Our starting design is a 63-residue helical minibinder aimed at a helix-turn-helix transcriptional regulator from Pseudomonadota.

Target: MNTIQTFKTPSGDEMVVLPRADYDRLVAAAEDAIDAATAKKIMARISSGEEEVFPLEVVKRLAEEAESPIKIFREYRSLSQADLASKIGASTIYISQIETGRRTGSAKVLRKIANALNIDLDDLVSSAV

Starting binder: MKLSKEELKKLIKKFPREIRIAFKIALEGGVKAKSDFKKIKKNKAAKKLLLEIIDFVLREKKQ

The two are predicted to dock like this:
């Protein structure tokens, strides 16, 4: 049975001595518990509808960077290219050109697209590296 | 490569707290919060691990 060694400072503080490995395990366990509690609070906000989430299938498409974020979010919102074009006052061809990279949308246009898709502008303008 | 849940948990510990929490939500909850999206997207190492987490979760759903 391991006995924890302790001592008191002149000020009356009780100090403990323990192996570094035991200290590291305690710190890691405390961090895990705090992280779990924080994650549980976020999951509760998700359940109450206070935070939007994306299915991991959508997140995978975004992370692979093989498709325009605009296309991915547009399809997630169940909008055709024509639907999105109508929402922002542009042509369907214009949306197609932005999604294929043939045209770079201005900041104003990208903001209109983000608003129409109900997403943050930063999620559309994340360039590859 | 097909990482186990325990191997993923070990790799998650190497990241800053906000990213660790986002990864825990993805691994345990099967979703990703909109508010955490930017933090992972700008970190290439985090993005690589996110893909491994997604592959694990989606494999588990098919079973």
């Amino acid at each position: 049975m391991n006995t924890i060694q302790t001592f008191k400072t002149p000020s009356g503080d009780e100090m403990v001595v323990l192996p570094r490995a035991d200290y590291d395990r305690l710190v890691a366990a405390a961090e895990d518990a705090i992280d779990a509690a924080t994650a549980k609070k976020i999951m509760a906000r998700i359940s109450s509808g206070e935070e939007e989430v994306f299915p991991l299938e959508v997140v995978k498409r975004l992370a692979e960077e093989a498709e325009s974020p605009i296309k991915i979010f547009r399809e997630y919102r169940s909008l055709s290219q024509a639907d999105l074009a109508s929402k922002i006052g542009a042509s369907t061809i214009y949306i197609s050109q932005i999604e294929t990279g043939r045209r770079t949308g201005s900041a104003k246009v990208l903001r209109k697209i983000a608003n129409a898709l109900n997403i943050d502008l930063d999620d559309l303008v994340s360039s590859a590296v | 490569m097909k990482l186990s849940k325990e191997e993923l948990k070990k790799l998650i510990k190497k990241f800053p707290r906000e990213i660790r929490i986002a990864f825990k939500i993805a691994l345990e909850g099967g979703v990703k919060a909109k508010s955490d999206f930017k933090k992972i997207k700008k970190n290439k190492a985090a993005k690589k691990l996110l893909l491994e987490i997604i592959d694990f979760v989606l494999r588990e759903k098919k079973q």

All structures and outcomes here come from computer prediction, and real binding may differ.

The binder's second helix lies against the target's Asp35, Thr38 and Ala39. The following loop and the start of the third helix run along target residues 51 to 54, making backbone hydrogen bonds, while the fourth helix covers the target's Leu56, Val59 and Lys60. Each round substitutes binder residues in the best design so far, and the partners they touch are the target's.

## Round 1

Q: Lys32 shares a backbone hydrogen bond with the target's Phe54 and touches Val59, while Lys47 forms a salt bridge with Glu65. Would you expect Lys32Glu/Lys47Tyr to loosen the binder's hold?

A: Yes, the predicted hold is far looser, with no reliable placement on the target. Trading two positive charges for a negative one probably suits this acidic surface poorly.

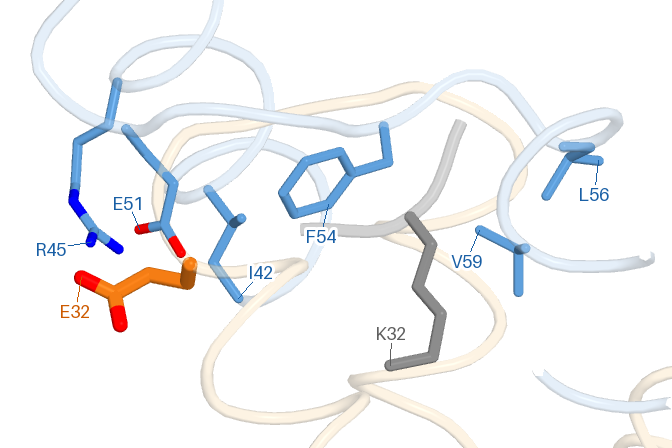
Lys32Glu overlaid on the earlier pose near Phe54 and Val59, with the old side chain gray, the new one orange and target residues blue. These views use one predicted model apiece and draw its polar contacts as dashes; the text follows the consensus of the predictions, so the two can differ.

## Round 2

Q: Lys13 pairs with the target's Asp32, and Val31 rests on Val53. Does Lys13Pro/Val31Thr at least match the best design so far?

A: No, it is predicted to fall far short, and its position becomes uncertain. Proline may disturb the first helix, or threonine may be too polar for a greasy contact.

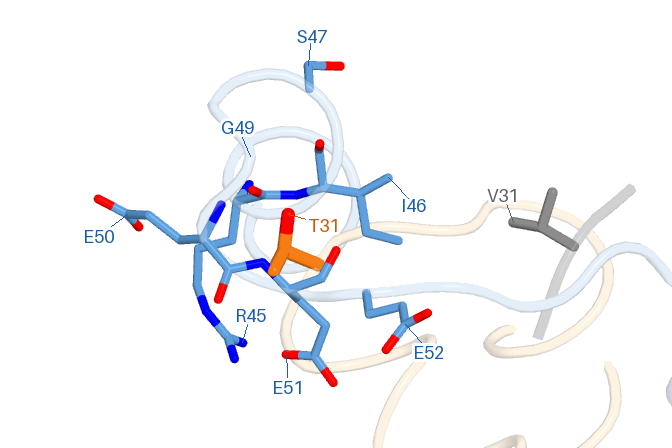
Val31Thr overlaid on the earlier pose, with target Ile46, Glu51 and Glu52.

## Round 3

Q: Ala33 touches the target's Glu51, and Lys44 has no lasting partner. Would Ala33Arg/Lys44Pro make a stronger or weaker candidate?

A: Neither; it looks equivalent in the prediction. Arg33 adds contact with Ile42 but forms no salt bridge, and Pro44 stays out of the interface. We keep the starting design.

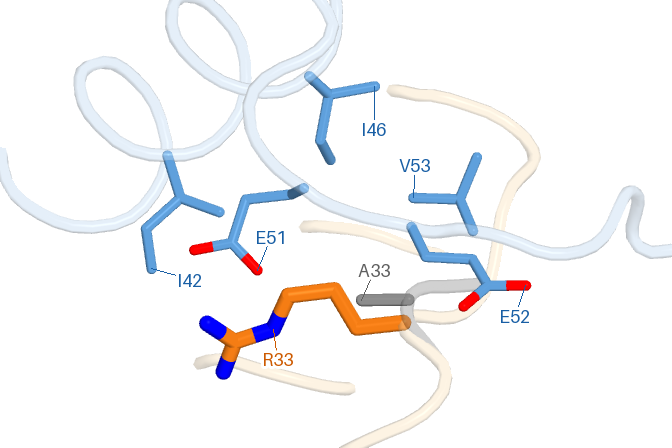
Ala33Arg beside target Ile42 and Glu51.

## Round 4

Q: Ile21 nestles against the target's Asp35, Thr38 and Ala39, and Leu58 touches Glu57. Does Ile21Leu/Leu58Met cost us anything?

A: Yes, predicted binding drops. Met58 retains its contact, but Leu21 keeps only Thr38. Leucine branches farther from the backbone than isoleucine, which may fit this spot less well.

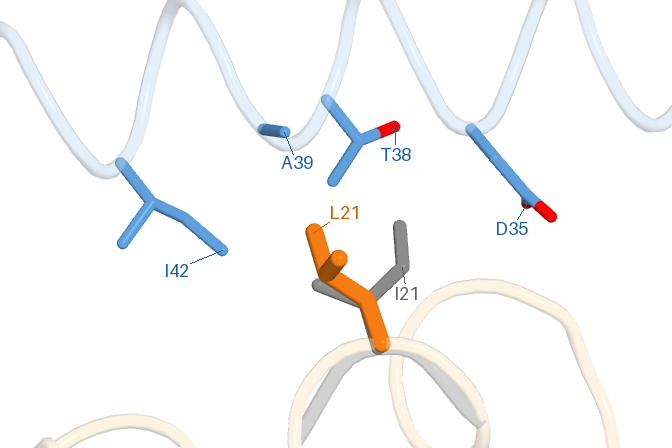
Ile21Leu near target Asp35, Thr38 and Ala39, with the old binder overlaid on the new pose.

## Round 5

Q: Lys47 bridges to the target's Glu65, while Lys48 has no regular contact. Does Lys47Phe/Lys48Arg improve affinity?

A: No, predicted affinity is much poorer, and no dependable pose emerges. Arginine preserves the charge at 48, so suspicion falls on position 47, where an aromatic ring has again replaced lysine.

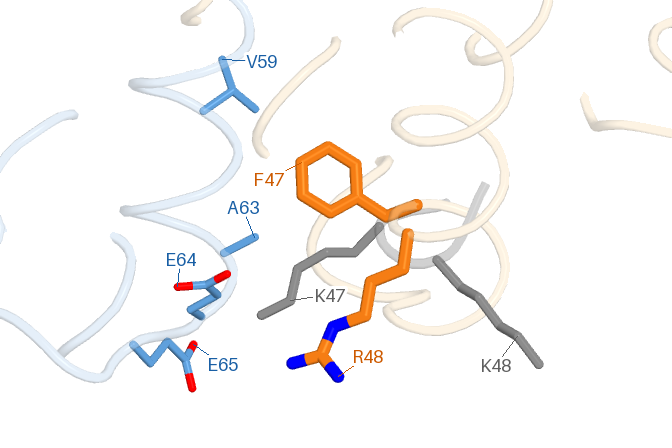
Lys47Phe/Lys48Arg near target Ala63 and Glu65.

## Round 6

Q: Val31 meets the target's Val53, and Phe37 leans on Asp123. Would Val31Trp/Phe37Tyr loosen the hold?

A: No, the modelled hold is about unchanged, and the starting design stays. Trp31 takes over the Phe54 backbone bond and Val59 contact from the binder's Lys32, suggesting that the loop shifts. Tyr37 touches Leu62 and hydrogen-bonds to Ala63's backbone.

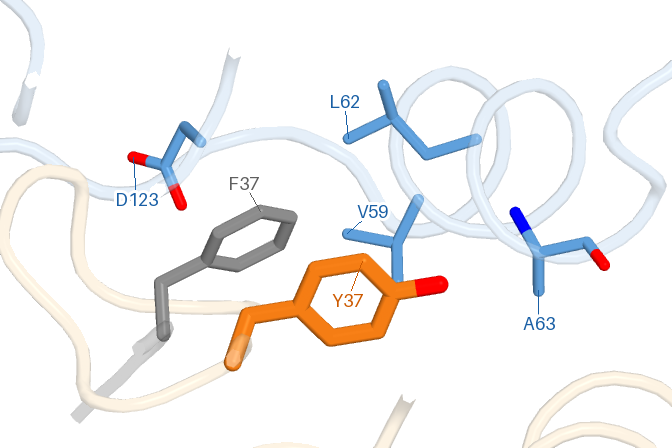
Phe37Tyr beside target Leu62, Ala63 and Asp123.

## Round 7

Q: Ile21 sits on the target's Asp35, Thr38 and Ala39, and Phe37 on Asp123. Is Ile21Val/Phe37Leu at least as good as the best design so far?

A: Yes, it is predicted to match it, though it does not replace it. Val21, branched like isoleucine, keeps all the same partners. Leu37 settles on the hydrophobic Phe54 and Val59, without an evident net gain.

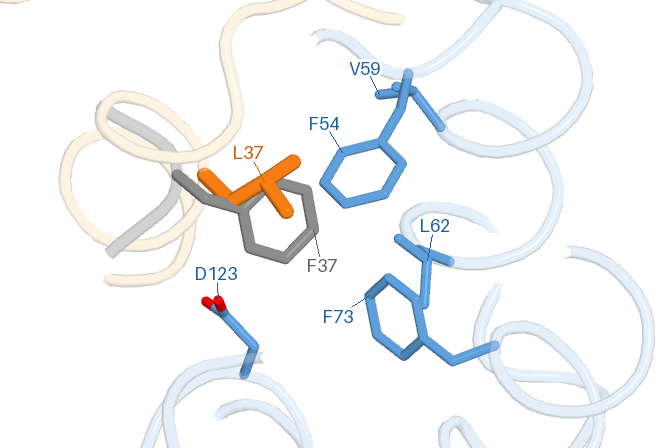
Phe37Leu beside target Phe54, Val59 and Asp123.

## Round 8

Q: Besides Ile21's patch, consider Lys34, which binds the target's Glu52 by backbone and charge, hydrogen-bonds to Asn118's backbone, and touches Phe54 and Ile119. Is Ile21Val/Lys34Leu a stronger or weaker candidate?

A: Neither, the prediction suggests, so the starting design remains. Val21 again keeps its partners. Leu34 gives up the polar bonds and lies against Phe54, Phe73 and Asp123, so hydrophobic packing may roughly repay the loss.

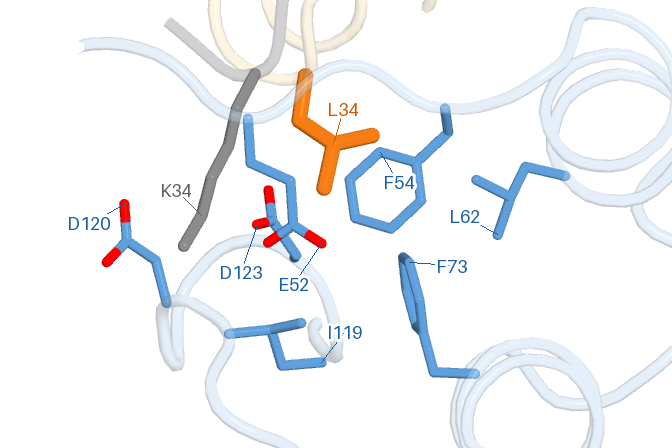
Lys34Leu among target Glu52, Phe54, Phe73 and Asp123.

## Round 9

Q: Ile21 still covers the target's Asp35, Thr38 and Ala39, and Lys32 holds Phe54's backbone and touches Val59. Does Ile21Val/Lys32Met cost any binding?

A: No, it gains predicted binding and becomes the best design so far. Both residues keep their predecessors' contacts, while the binder's Lys34 gains a salt bridge to Asp123. Uncharged methionine plausibly suits Val59 better than lysine, although neither substitution is tested alone.

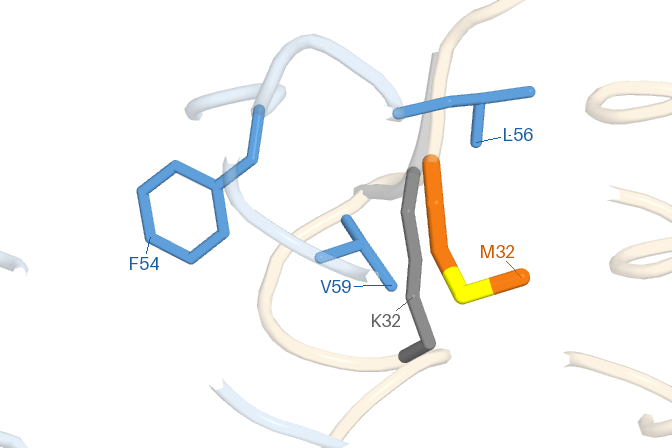
Lys32Met beside target Phe54, Leu56 and Val59.

## Round 10

Q: Asp36 grazes the target's Ile42, and Leu50 rests on Val59. Does Asp36Ser/Leu50Trp give better affinity than our new best?

A: No, computed affinity is poorer. Ser36 has no stable partner. Trp50 reaches both Val59 and Ala63, but the binder's Phe37 and Lys47 lose Ala63, so the large ring may be displacing its neighbors.

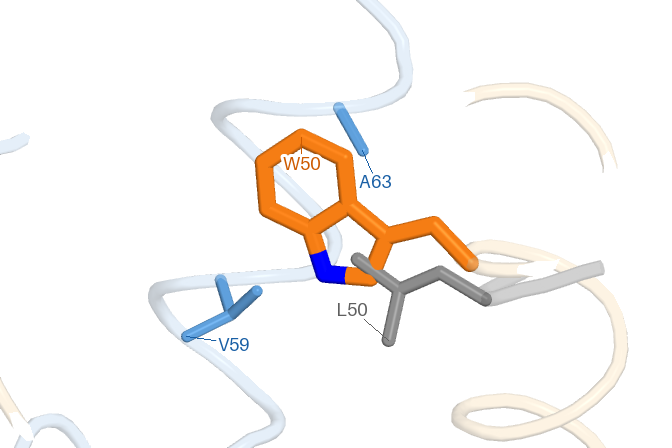
Leu50Trp beside target Val59 and Ala63.

## Round 11

Q: Lys34 now bridges to the target's Glu52, Asp120 and Asp123, bonds to Glu52's backbone and touches Phe54. Phe37 contacts Val59, Leu62 and Ala63. Would you expect Lys34Leu/Phe37Leu to loosen the hold?

A: No, the predicted hold tightens, and we carry both forward. Leu34 fits against Phe54, Phe73, Ile119 and Asp123, and Leu37 against Val59 and Leu62. The binder's Gly30 also gains a backbone bond to Leu56. Each leucine appeared earlier without a gain, so they may need each other, or Met32, to fill this hydrophobic patch well.

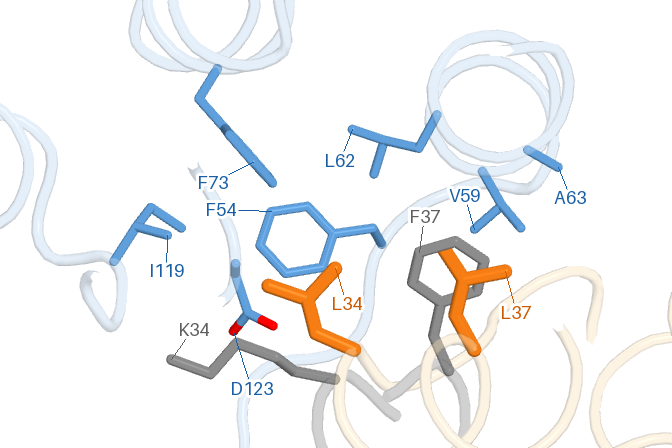
Lys34Leu/Phe37Leu against target Phe54, Val59, Leu62, Phe73 and Ile119.

## Round 12

Q: Met32 holds the target's Phe54 backbone and Val59, while Lys47 bonds to Glu65 and Ala63's backbone. Does Met32Trp/Lys47Trp reach the bar set by the best design so far?

A: No, the prediction puts it far below. Trp32 keeps the same contacts, whereas Trp47 merely rests on Ala63, losing both polar bonds. An aromatic residue at 47 is again a suspect, though bulk at 32 could contribute.

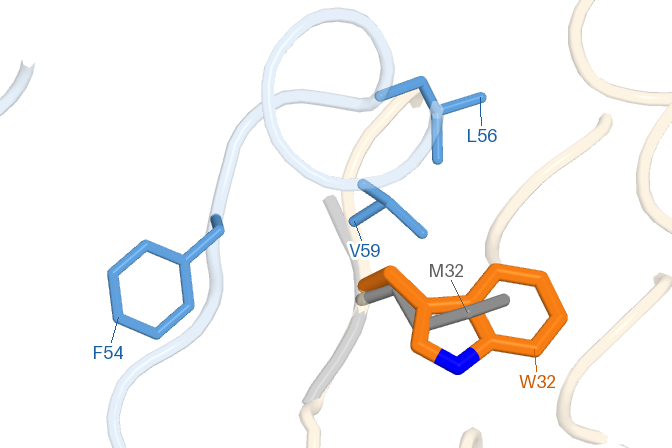
Met32Trp beside target Phe54, Leu56 and Val59.

## Round 13

Q: Arg17 bridges to the target's Glu31 and Asp35 and touches Ile34, while Lys24 also pairs with Asp35. Is Arg17Gln/Lys24Leu a stronger or weaker candidate?

A: Neither; predicted binding is similar, and we keep the previous design. Gln17 only brushes Ile34 and Thr38, and Leu24 loses touch. These salt bridges seem to add little, perhaps because water competes for them.

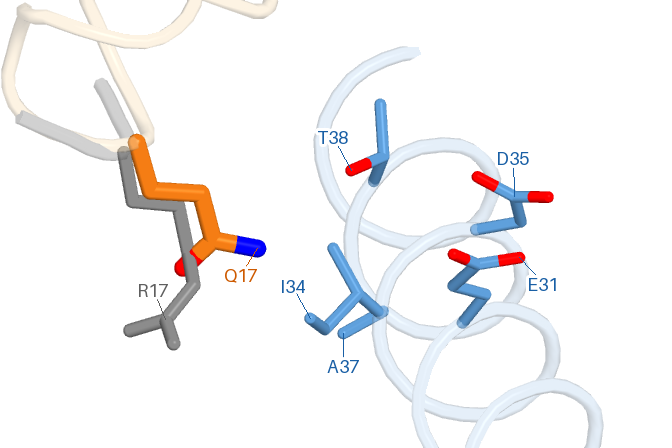
Arg17Gln near target Glu31, Ile34, Asp35 and Thr38.

## Round 14

Q: Leu37 sits against the target's Val59 and Leu62, and Leu50 lightly touches Val59 and Ala63. Does Leu37Trp/Leu50Gln cost us anything?

A: Yes, a great deal of predicted binding. Trp37 keeps only Leu62, Gln50 remains marginal, and the binder's Lys41 loses Glu65. Tryptophan may be too large here, and losing Leu50 could unsettle the binder's own packing.

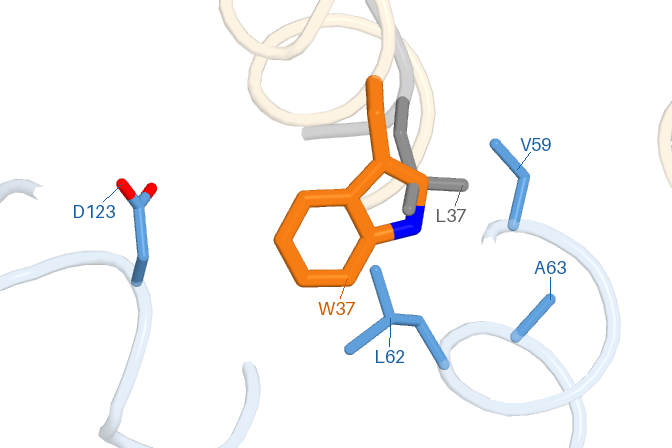
Leu37Trp near target Val59, Leu62 and Ala63.

## Round 15

Q: Leu34 contacts the target's Phe54, Phe73, Ile119 and Asp123, beside Leu37 on Val59 and Leu62. Does Leu34Arg/Leu37Ala improve affinity?

A: No, expected affinity falls. Arg34 bridges to Glu52, Asp120 and Asp123, but leaves Phe73 and approaches the like-charged Arg77. Ala37 makes no lasting contact. The new polar bonds apparently cannot replace the lost packing.

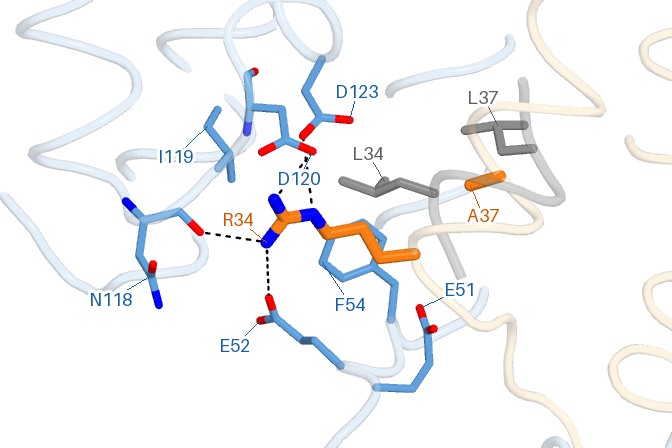
Leu34Arg/Leu37Ala near target Glu52, Phe54, Asp120 and Asp123.

## Round 16

Q: Lys47 bonds to the target's Glu65 and Ala63, and Ile54 covers Leu56, Val59 and Lys60. Would Lys47Ile/Ile54Val loosen the hold?

A: No, the modelled hold is much the same, and the best design so far stands. Ile47 has no steady partner, and Val54 gives up Val59, which the binder's Leu50 picks up. Lys47's salt bridge thus looks dispensable, so any harm from aromatics there more likely reflects their bulk.

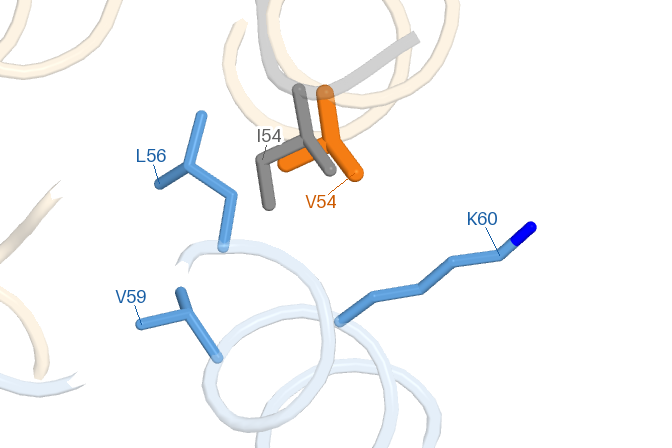
Ile54Val beside target Leu56, Val59 and Lys60.

## Round 17

Q: Arg17 engages the target's Glu31, Ile34 and Asp35, and Leu34 meets Phe54, Phe73, Ile119 and Asp123. Does Arg17His/Leu34Phe at least equal the best design so far?

A: No, it falls short in the prediction. His17 touches Ile34, Asp35 and Thr38 without salt bridges, and Phe34 exchanges Ile119 for Leu62. Since losing Arg17's bridges was tolerated earlier, the rigid ring at 34 is the likelier cause.

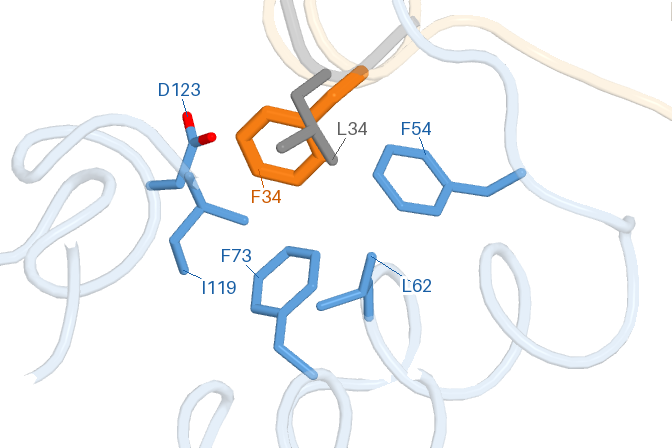
Leu34Phe among target Phe54, Leu62, Phe73 and Ile119.

## What the target wants

The best design overall comes from round 11 and carries Ile21Val/Lys32Met/Lys34Leu/Phe37Leu. It has a confidently modelled interface and is predicted to bind far better than the starting design.

Final binder: MKLSKEELKKLIKKFPREIRVAFKIALEGGVMALSDLKKIKKNKAAKKLLLEIIDFVLREKKQ

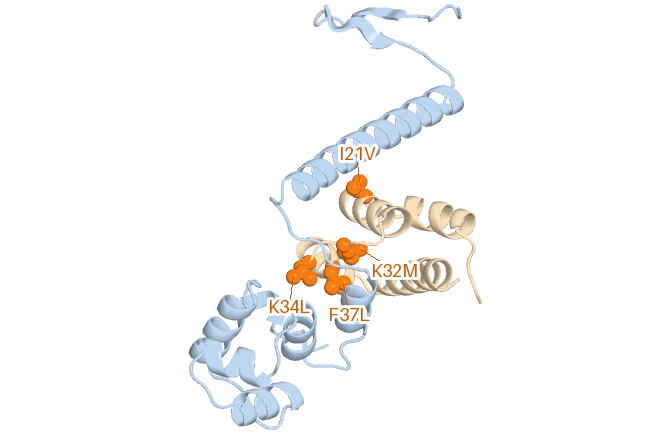
The final complex, with the target pale blue, the binder pale orange and the changed side chains as orange spheres.

The predictions favor medium-sized, flexible hydrophobic side chains on the patch formed by the target's Phe54, Val59, Leu62, Phe73 and Ile119: methionine at binder position 32 and leucines together at 34 and 37. Backbone bonds from the binder's Gly30 and Met32 help seat the loop alongside. Binder position 21 suits valine or isoleucine, and position 54 takes either against the target's Leu56.

Salt bridges from binder positions 17, 24 and 47 appear more negotiable. The predictions discourage aromatics at 47, tryptophan at 37 or 50, phenylalanine at 34, leucine at 21 and glutamate at 32, although each was tried alongside another substitution. Overall, they favor a close hydrophobic fit over added bulk or extra salt bridges.